Picture a tryptophan near the very start of a protein chain, its broad, greasy ring sitting in a loop beside a helix studded with acids. That ring is the landmark of our site. The target is a RelE/ParE family toxin from Curtobacterium, part of a type II toxin-antitoxin system. Its sequence may be one domain of the whole protein.

Target: MEIDWPREFNDQLDRLEADTSPRGRRRLQLLTFMLKRLRDLEEAPVQDTAMIKRVRQSRKHLVWRVSHPYVPGVALRVICWFPPTQDRVVVALFSGDKASMGDVFYDTVGTRADRLIDHWLDETKER

Our binder is an antibody Fv, a heavy and a light variable domain, with each chain numbered straight through from its first residue.

Starting design, heavy then light: VH: QVQLQESGPGLVAPSQSLSITCTVSGFDLRSHTENWVRQPPGKGLEWLGMIIGSIIIDYNSALKSRLSISKDNSKSQVFLKMNSLHTDDTARYYCARNEKNSAMYWGQGTTLTVSS VL: DIVLTQSPASLSASVGETVTITCRASGNVGSKLAWYQQKQGKSPQLLVYSASNLADGVPSRFSGSGSGTQYSLKINSLQPEDFGSYYCQHGYGSPYTFGGGTKLEIK

The structures and the outcomes are all computed, not measured; the binding effects may sound plausible, but they remain predictions.

The landmark is the target's W5. Nearby helices carry the acids D11, D14 and E17, while R39, R88 and R127 add positive charge. In the starting model, heavy R30 pairs with D14 and touches N10, heavy D58 pairs with R39, and heavy S102 hydrogen-bonds to E2. Heavy I52 rests on I3, and heavy I56 on L35 and K36. From the light chain, Y92 hydrogen-bonds to R88 and lies against it. This is our first current lead.

Our first candidate carries one heavy-chain mutation, G53P in CDR-H2, and is computed to be strongly unfavorable. In the lead, G53 only grazes W5. With proline, the model finds no reliable placement for the binder. Proline is stiffer than glycine, so the loop may no longer take the shape it needs. The starting design remains the current lead.

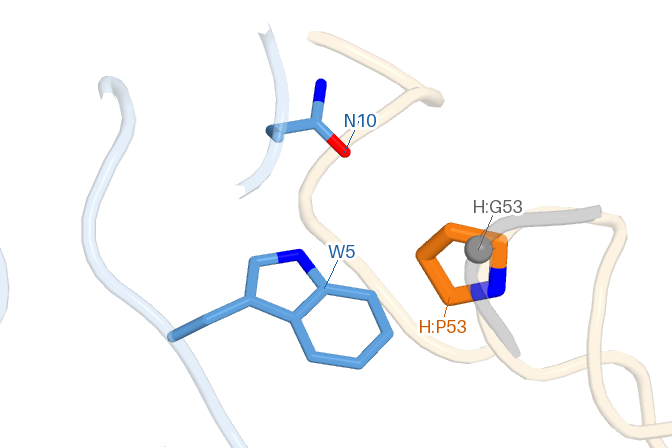
Heavy G53P beside target residues W5 and N10, with the old side chain gray, the new one orange and the target blue. Each close-up shows one of several predicted models, with close polar atoms joined by dashes; the text counts only contacts that most of the models share.

The next candidate combines four heavy-chain mutations: R30Y in CDR-H1, I52M in CDR-H2, and N101G and S102T in CDR-H3. Together they are computed to be strongly unfavorable. R30 gives up its positive charge, and with it the means of pairing with D14. But the model offers no dependable pose for this candidate, so we can't say which mutation does the damage. The lead is unchanged.

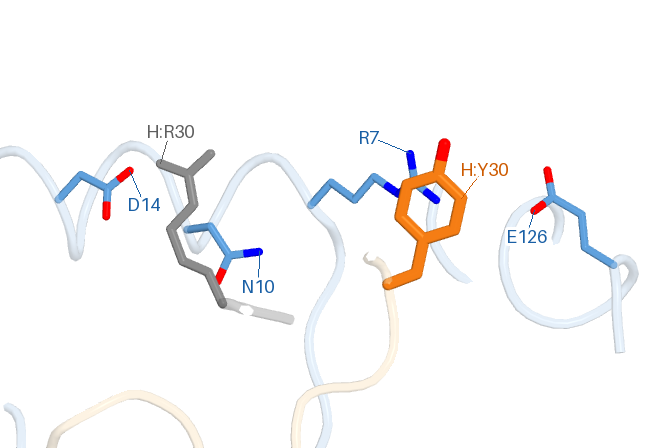
Heavy R30Y, laid onto the earlier design's pose, near target residues R7, N10, D14 and E126.

Now a single light-chain mutation, G93K in CDR-L3. It is computed to be strongly favorable, and the candidate becomes the current lead. Oddly, K93 itself makes no steady contact with the target, and neither did G93. Elsewhere, heavy H32 now rests on R127 and light K32 on R88, although K32 and R88 are both positive. Heavy S102 loses its side-chain hydrogen bond to E2. These contacts don't explain so large a gain.

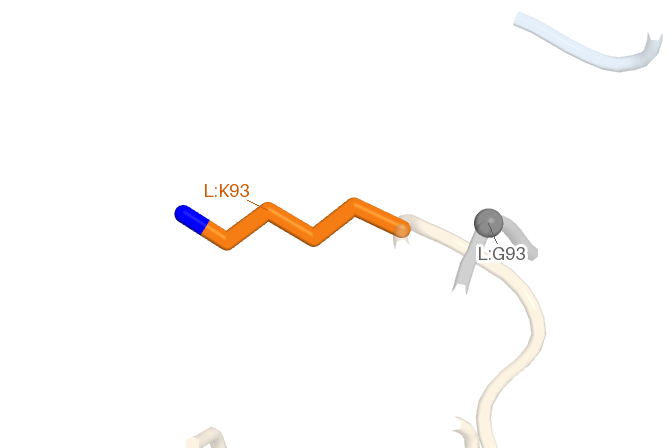
Light G93K, with no target residue close enough to be drawn.

On that lead, the next candidate adds S31R, G53R and S102T in the heavy chain and G30R in the light chain. The set is computed to be favorable and is carried forward. Heavy R31 pairs with D4 and E123, and its side chain hydrogen-bonds to the backbone of W5, though it also sits near the like-charged R127. Heavy R53 lies on W5 and L13, hydrogen-bonds to N10, and pairs with D14 and E17. Light R30 pairs with E43 and D87 and rests on R88. Meanwhile T102 barely meets E2, where S102 had a backbone hydrogen bond. A likely reason for the gain is new positive charge set against target acids, but the four mutations arrive together and can't be ranked.

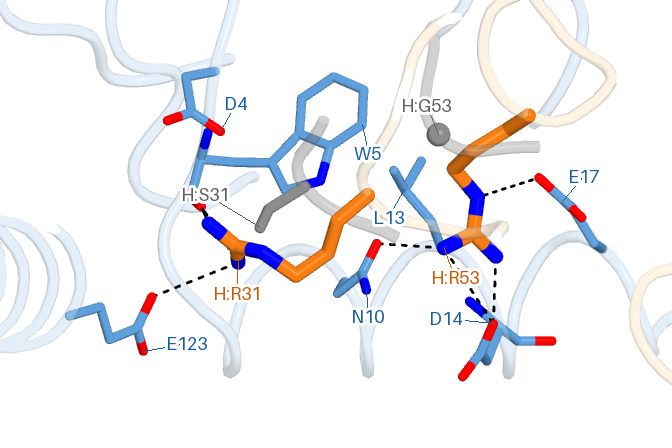
Heavy S31R and G53R among target residues D4, W5, N10, L13, D14, E17 and E123.

Light G91L, in CDR-L3, comes next, and it is computed to be neutral. Neither glycine nor leucine has a steady contact here, so the added greasy bulk finds nothing to cover. Light K32 does lose its hydrogen bond to the backbone of D87, with no clear effect on the outcome. The lead stays.

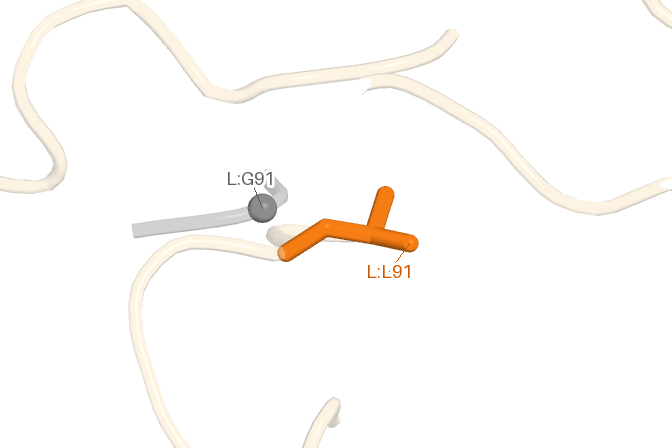
Light G91L, with no target residue close enough to be drawn.

In heavy CDR-H3 we try K100I. This mutation is also computed to be neutral, even though the interface looks busier. K100 had no steady contact, while I100 rests on E2, D4 and V89. Heavy N101 gains a hydrogen bond to Q86, and light K32 pairs with E2. Perhaps a greasy side chain gains little beside two acids. The current lead keeps K100.

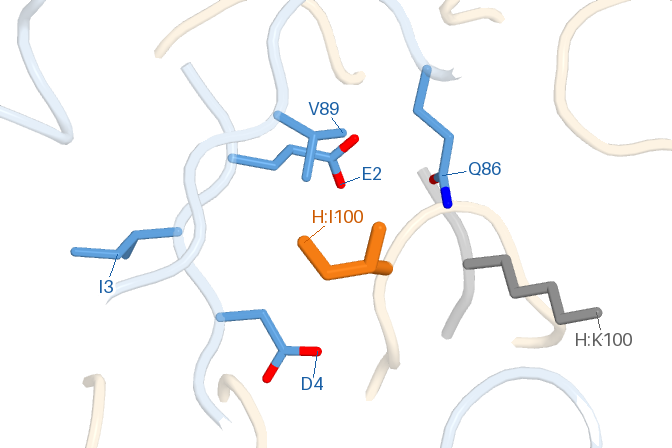
Heavy K100I near target residues E2, I3, D4, Q86 and V89, with the old binder laid onto the new pose.

Heavy I52Y, in CDR-H2, is computed to be strongly unfavorable on its own. Both I52 and Y52 rest on W5, so the local contact looks preserved. The visible losses are on the light chain: K32 lets go of the backbone of D87, and Y92 loses its backbone hydrogen bond and its packing against R88. The larger ring may disturb how the binder sits, but the contacts don't prove it. I52 stays in the lead.

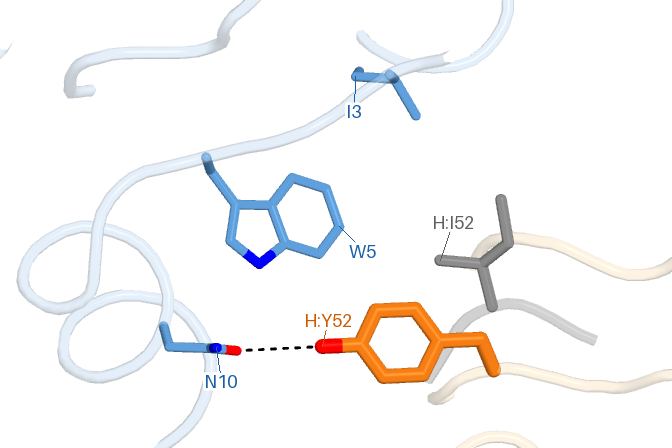
Heavy I52Y near target residues I3, W5 and N10.

The next candidate pairs heavy R30E with light R30K, one in each chain's first CDR. The pair is computed to be unfavorable. Heavy R30 had a salt bridge with D14; E30 instead sits near that acid with the same charge, while hydrogen-bonding to N10. Light K30 holds none of the steady contacts R30 had with E43, D87 and R88. Repulsion at D14 is a reasonable suspect, but the light-chain loss comes with it. We return to the lead.

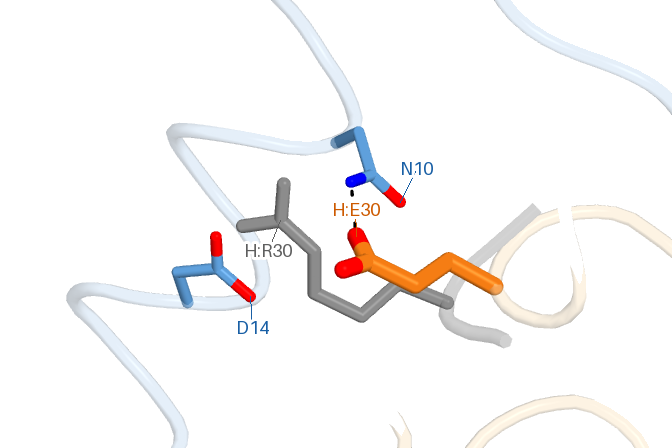
Heavy R30E facing target residues N10 and D14.

Four mutations follow: D28N, R30K and I56Q in the heavy chain, with Y92F in the light chain. The combination is computed to be unfavorable. K30 still touches D14, but without the salt bridge. Q56 leaves L35 for K36 and R39. F92 keeps its place on R88 but loses the hydrogen bond to E42, as expected when tyrosine's hydroxyl is gone. Heavy R31 turns from W5 and E123 toward N10, D11 and D14. We can't divide the blame, and the lead holds.

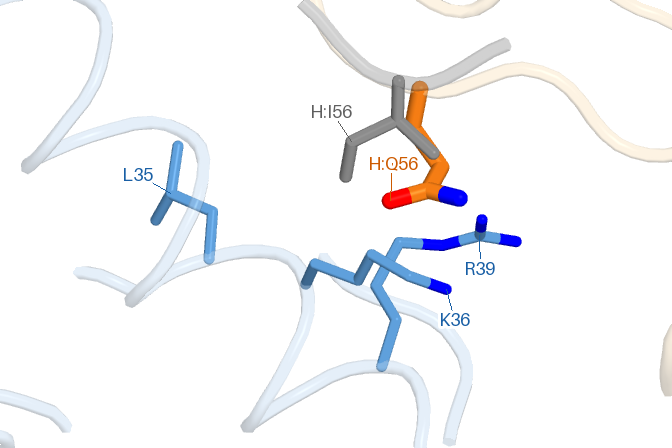
Heavy I56Q near target residues L35, K36 and R39.

Next come R30L, R31F and I52H in the heavy chain, along with light R30K. This candidate is computed to be unfavorable. L30 only brushes R7 and N10, and F31 rests on R127 after R31's links to D4, E123 and W5 disappear. H52 does gain a side-chain hydrogen bond to the backbone of I3, and light K30 pairs with E42. Heavy R53, though, trades D14 and E17 for D4. Losing two positive charges near target acids probably hurts, but the mutations aren't separated. The lead is unchanged.

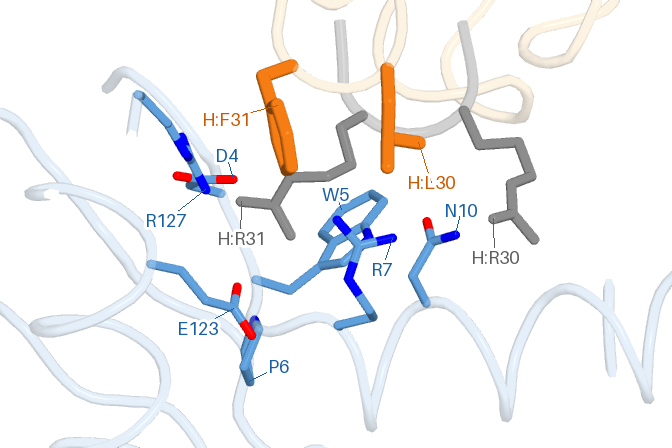
Heavy R31F and R30L among target residues D4, W5, P6, R7, N10, E123 and R127.

A bulkier set comes next: heavy I52Y, I55L and I56W, plus light R30Y. It is computed to be neutral overall, and the pose shifts. Y52 stays on W5, L55 reaches W5, T32 and L35, and W56 spreads over I3, L35, K36 and R39. Light Y30 keeps R88 but gives up E43 and D87. The wider greasy contact may offset what is lost. So Y52, so poor alone, is tolerated in this company. The lead stays.

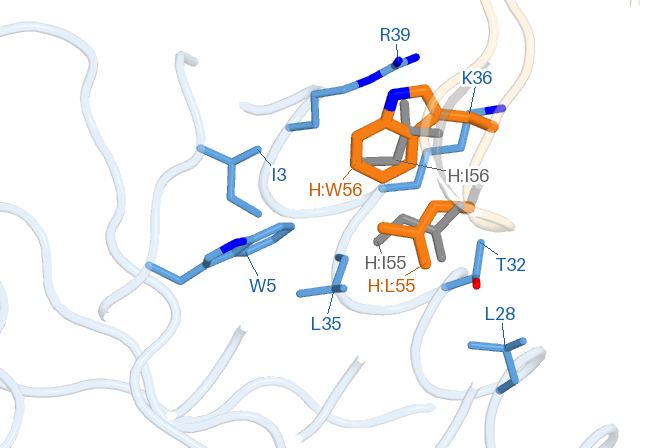
Heavy I55L and I56W near target residues I3, W5, L28, T32, L35, K36 and R39.

Then heavy R31N, I52K and I55Y are combined with light R30K. This candidate is computed to be strongly unfavorable, and the model can't place it with confidence. N31 and K52 replace a charged side chain and a greasy one that both met the target in the lead. Without a trustworthy pose, we can't trace the failure to any one of them. Nothing is carried forward.

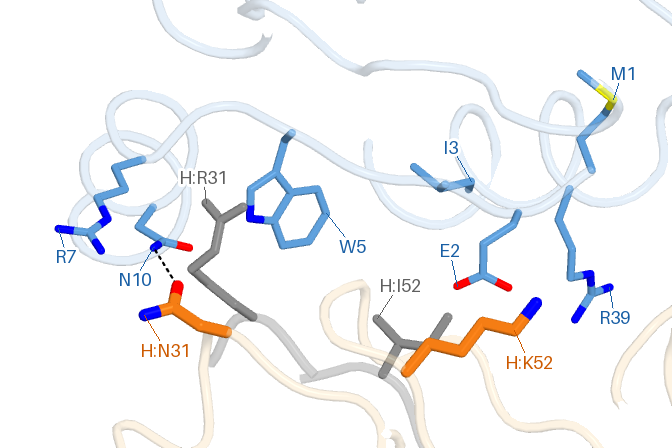
Heavy R31N and I52K near target residues M1, E2, I3, W5, R7, N10 and R39.

Two neighboring heavy CDR-H1 mutations, R30Y and R31S, are computed to be neutral together. Y30 exchanges the D14 salt bridge for contact with W5, R7 and N10. S31 keeps a hydrogen bond to D4 and touches W5, but loses E123. The new contacts may roughly repay the lost charge pairs. Neither arginine looks indispensable here, although the lead retains both.

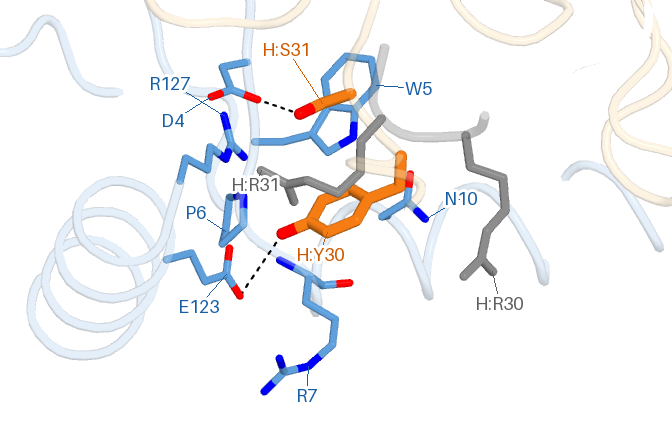
Heavy R31S and R30Y among target residues D4, W5, P6, R7, N10, E123 and R127.

Now heavy I52Q joins light K32H. The pair is computed to be favorable and becomes the current lead. Q52 stays on W5 and adds a side-chain hydrogen bond to the backbone of I3, something isoleucine's side chain cannot do. Light H32 gives up K32's hydrogen bond to the backbone of D87 but rests on D87 and R88. Heavy T102 now hydrogen-bonds to E2, while I56 loses its firm hold on L35. The polar reach of Q52 may help, but the two mutations aren't tested apart.

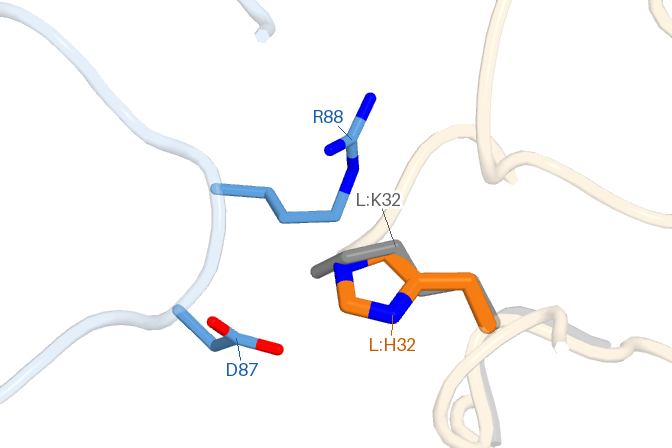
Light K32H near target residues D87 and R88.

From this lead, four heavy CDR-H2 mutations come together: R53Y, I55P, I56A and D58K. They are computed to be strongly unfavorable, with no believable pose. R53 had linked W5, L13, N10, D14 and E17, and D58 had paired with R39. K58 would bring positive charge toward positive R39, a plausible problem, but not one this candidate isolates. The lead remains.

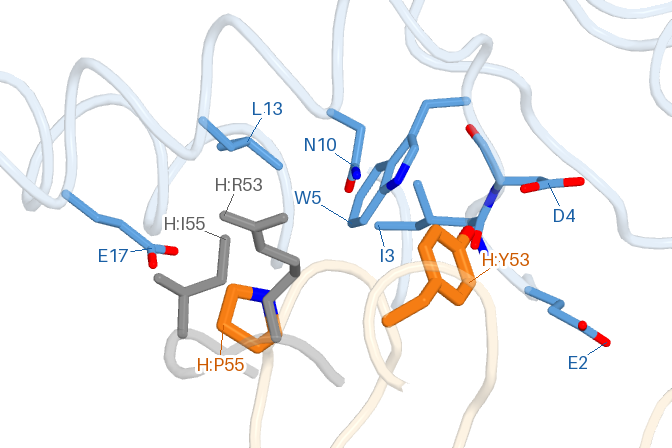
Heavy R53Y and I55P, laid onto the earlier design's pose, near target residues E2, I3, D4, W5, N10, L13 and E17.

The next candidate carries heavy R53Q, I55V and I56S with light H32Y, and it is computed to be strongly unfavorable. Q53 keeps only a hydrogen bond to E17. V55 spreads across W5, L35, K36 and R39, S56 hydrogen-bonds to R39, and light Y32 retains R88 but not D87. Heavy T102 loses E2. The shrinkage at position 53 stands out, since neutral glutamine can't form arginine's salt bridges, though its share of the loss is unknown. The lead is not replaced.

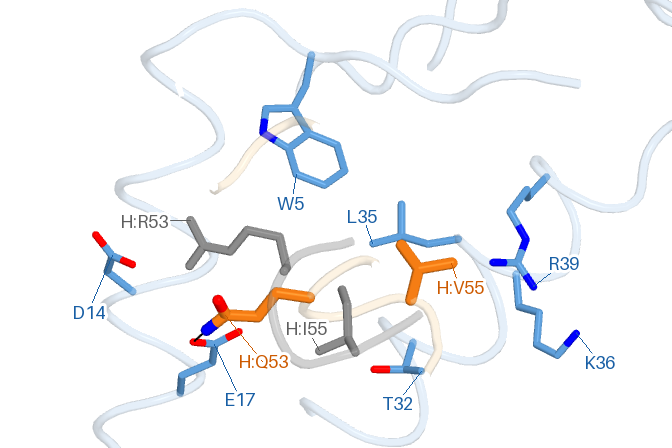
Heavy I55V and R53Q near target residues W5, D14, E17, T32, L35, K36 and R39.

That was the last candidate, so the overall best is the lead carrying heavy Q52 and light H32. It is computed to be strongly favorable against the start, and its predicted interface is confident. Light K93, once without a steady partner, is now modelled in a salt bridge with E42.

Final design, heavy then light: VH: QVQLQESGPGLVAPSQSLSITCTVSGFDLRRHTENWVRQPPGKGLEWLGMIQRSIIIDYNSALKSRLSISKDNSKSQVFLKMNSLHTDDTARYYCARNEKNTAMYWGQGTTLTVSS VL: DIVLTQSPASLSASVGETVTITCRASGNVRSHLAWYQQKQGKSPQLLVYSASNLADGVPSRFSGSGSGTQYSLKINSLQPEDFGSYYCQHGYKSPYTFGGGTKLEIK

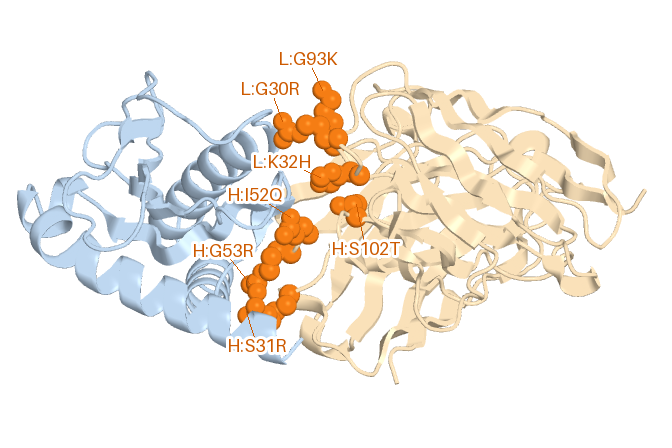
The whole final complex, with the target pale blue, the binder pale orange and the side chains changed from the start shown as orange spheres.

So what does this target want? The predictions favor a long, positive side chain at heavy 53, where arginine can lie on W5 and reach D14 and E17. Tyrosine and glutamine there both appear in strongly unfavorable sets, and proline fails alone in the starting design. At heavy 30 and 31, arginine suits the nearby acids, but tyrosine and serine together are tolerated; glutamate at 30 is best avoided beside D14.

At heavy 52, glutamine is favored, with its partner mutation sharing the credit; tyrosine alone is a poor bet. Heavy 55 and 56 can take larger greasy side chains in the right company, while the sets with small or polar residues at 56 all do worse. Keep aspartate at heavy 58, facing R39, with the caution that lysine was only tried in a group.

On the light chain, lysine at 93 has the clearest support, since it was tested alone. Arginine at 30 meets E43 and D87; lysine there appears only in unfavorable sets, never by itself. Histidine at 32 fits against D87 and R88, and tyrosine at 92 can serve both E42 and R88. Above all, the predictions favor matching charge to charge around W5, and they warn that more contacts don't always mean a better design.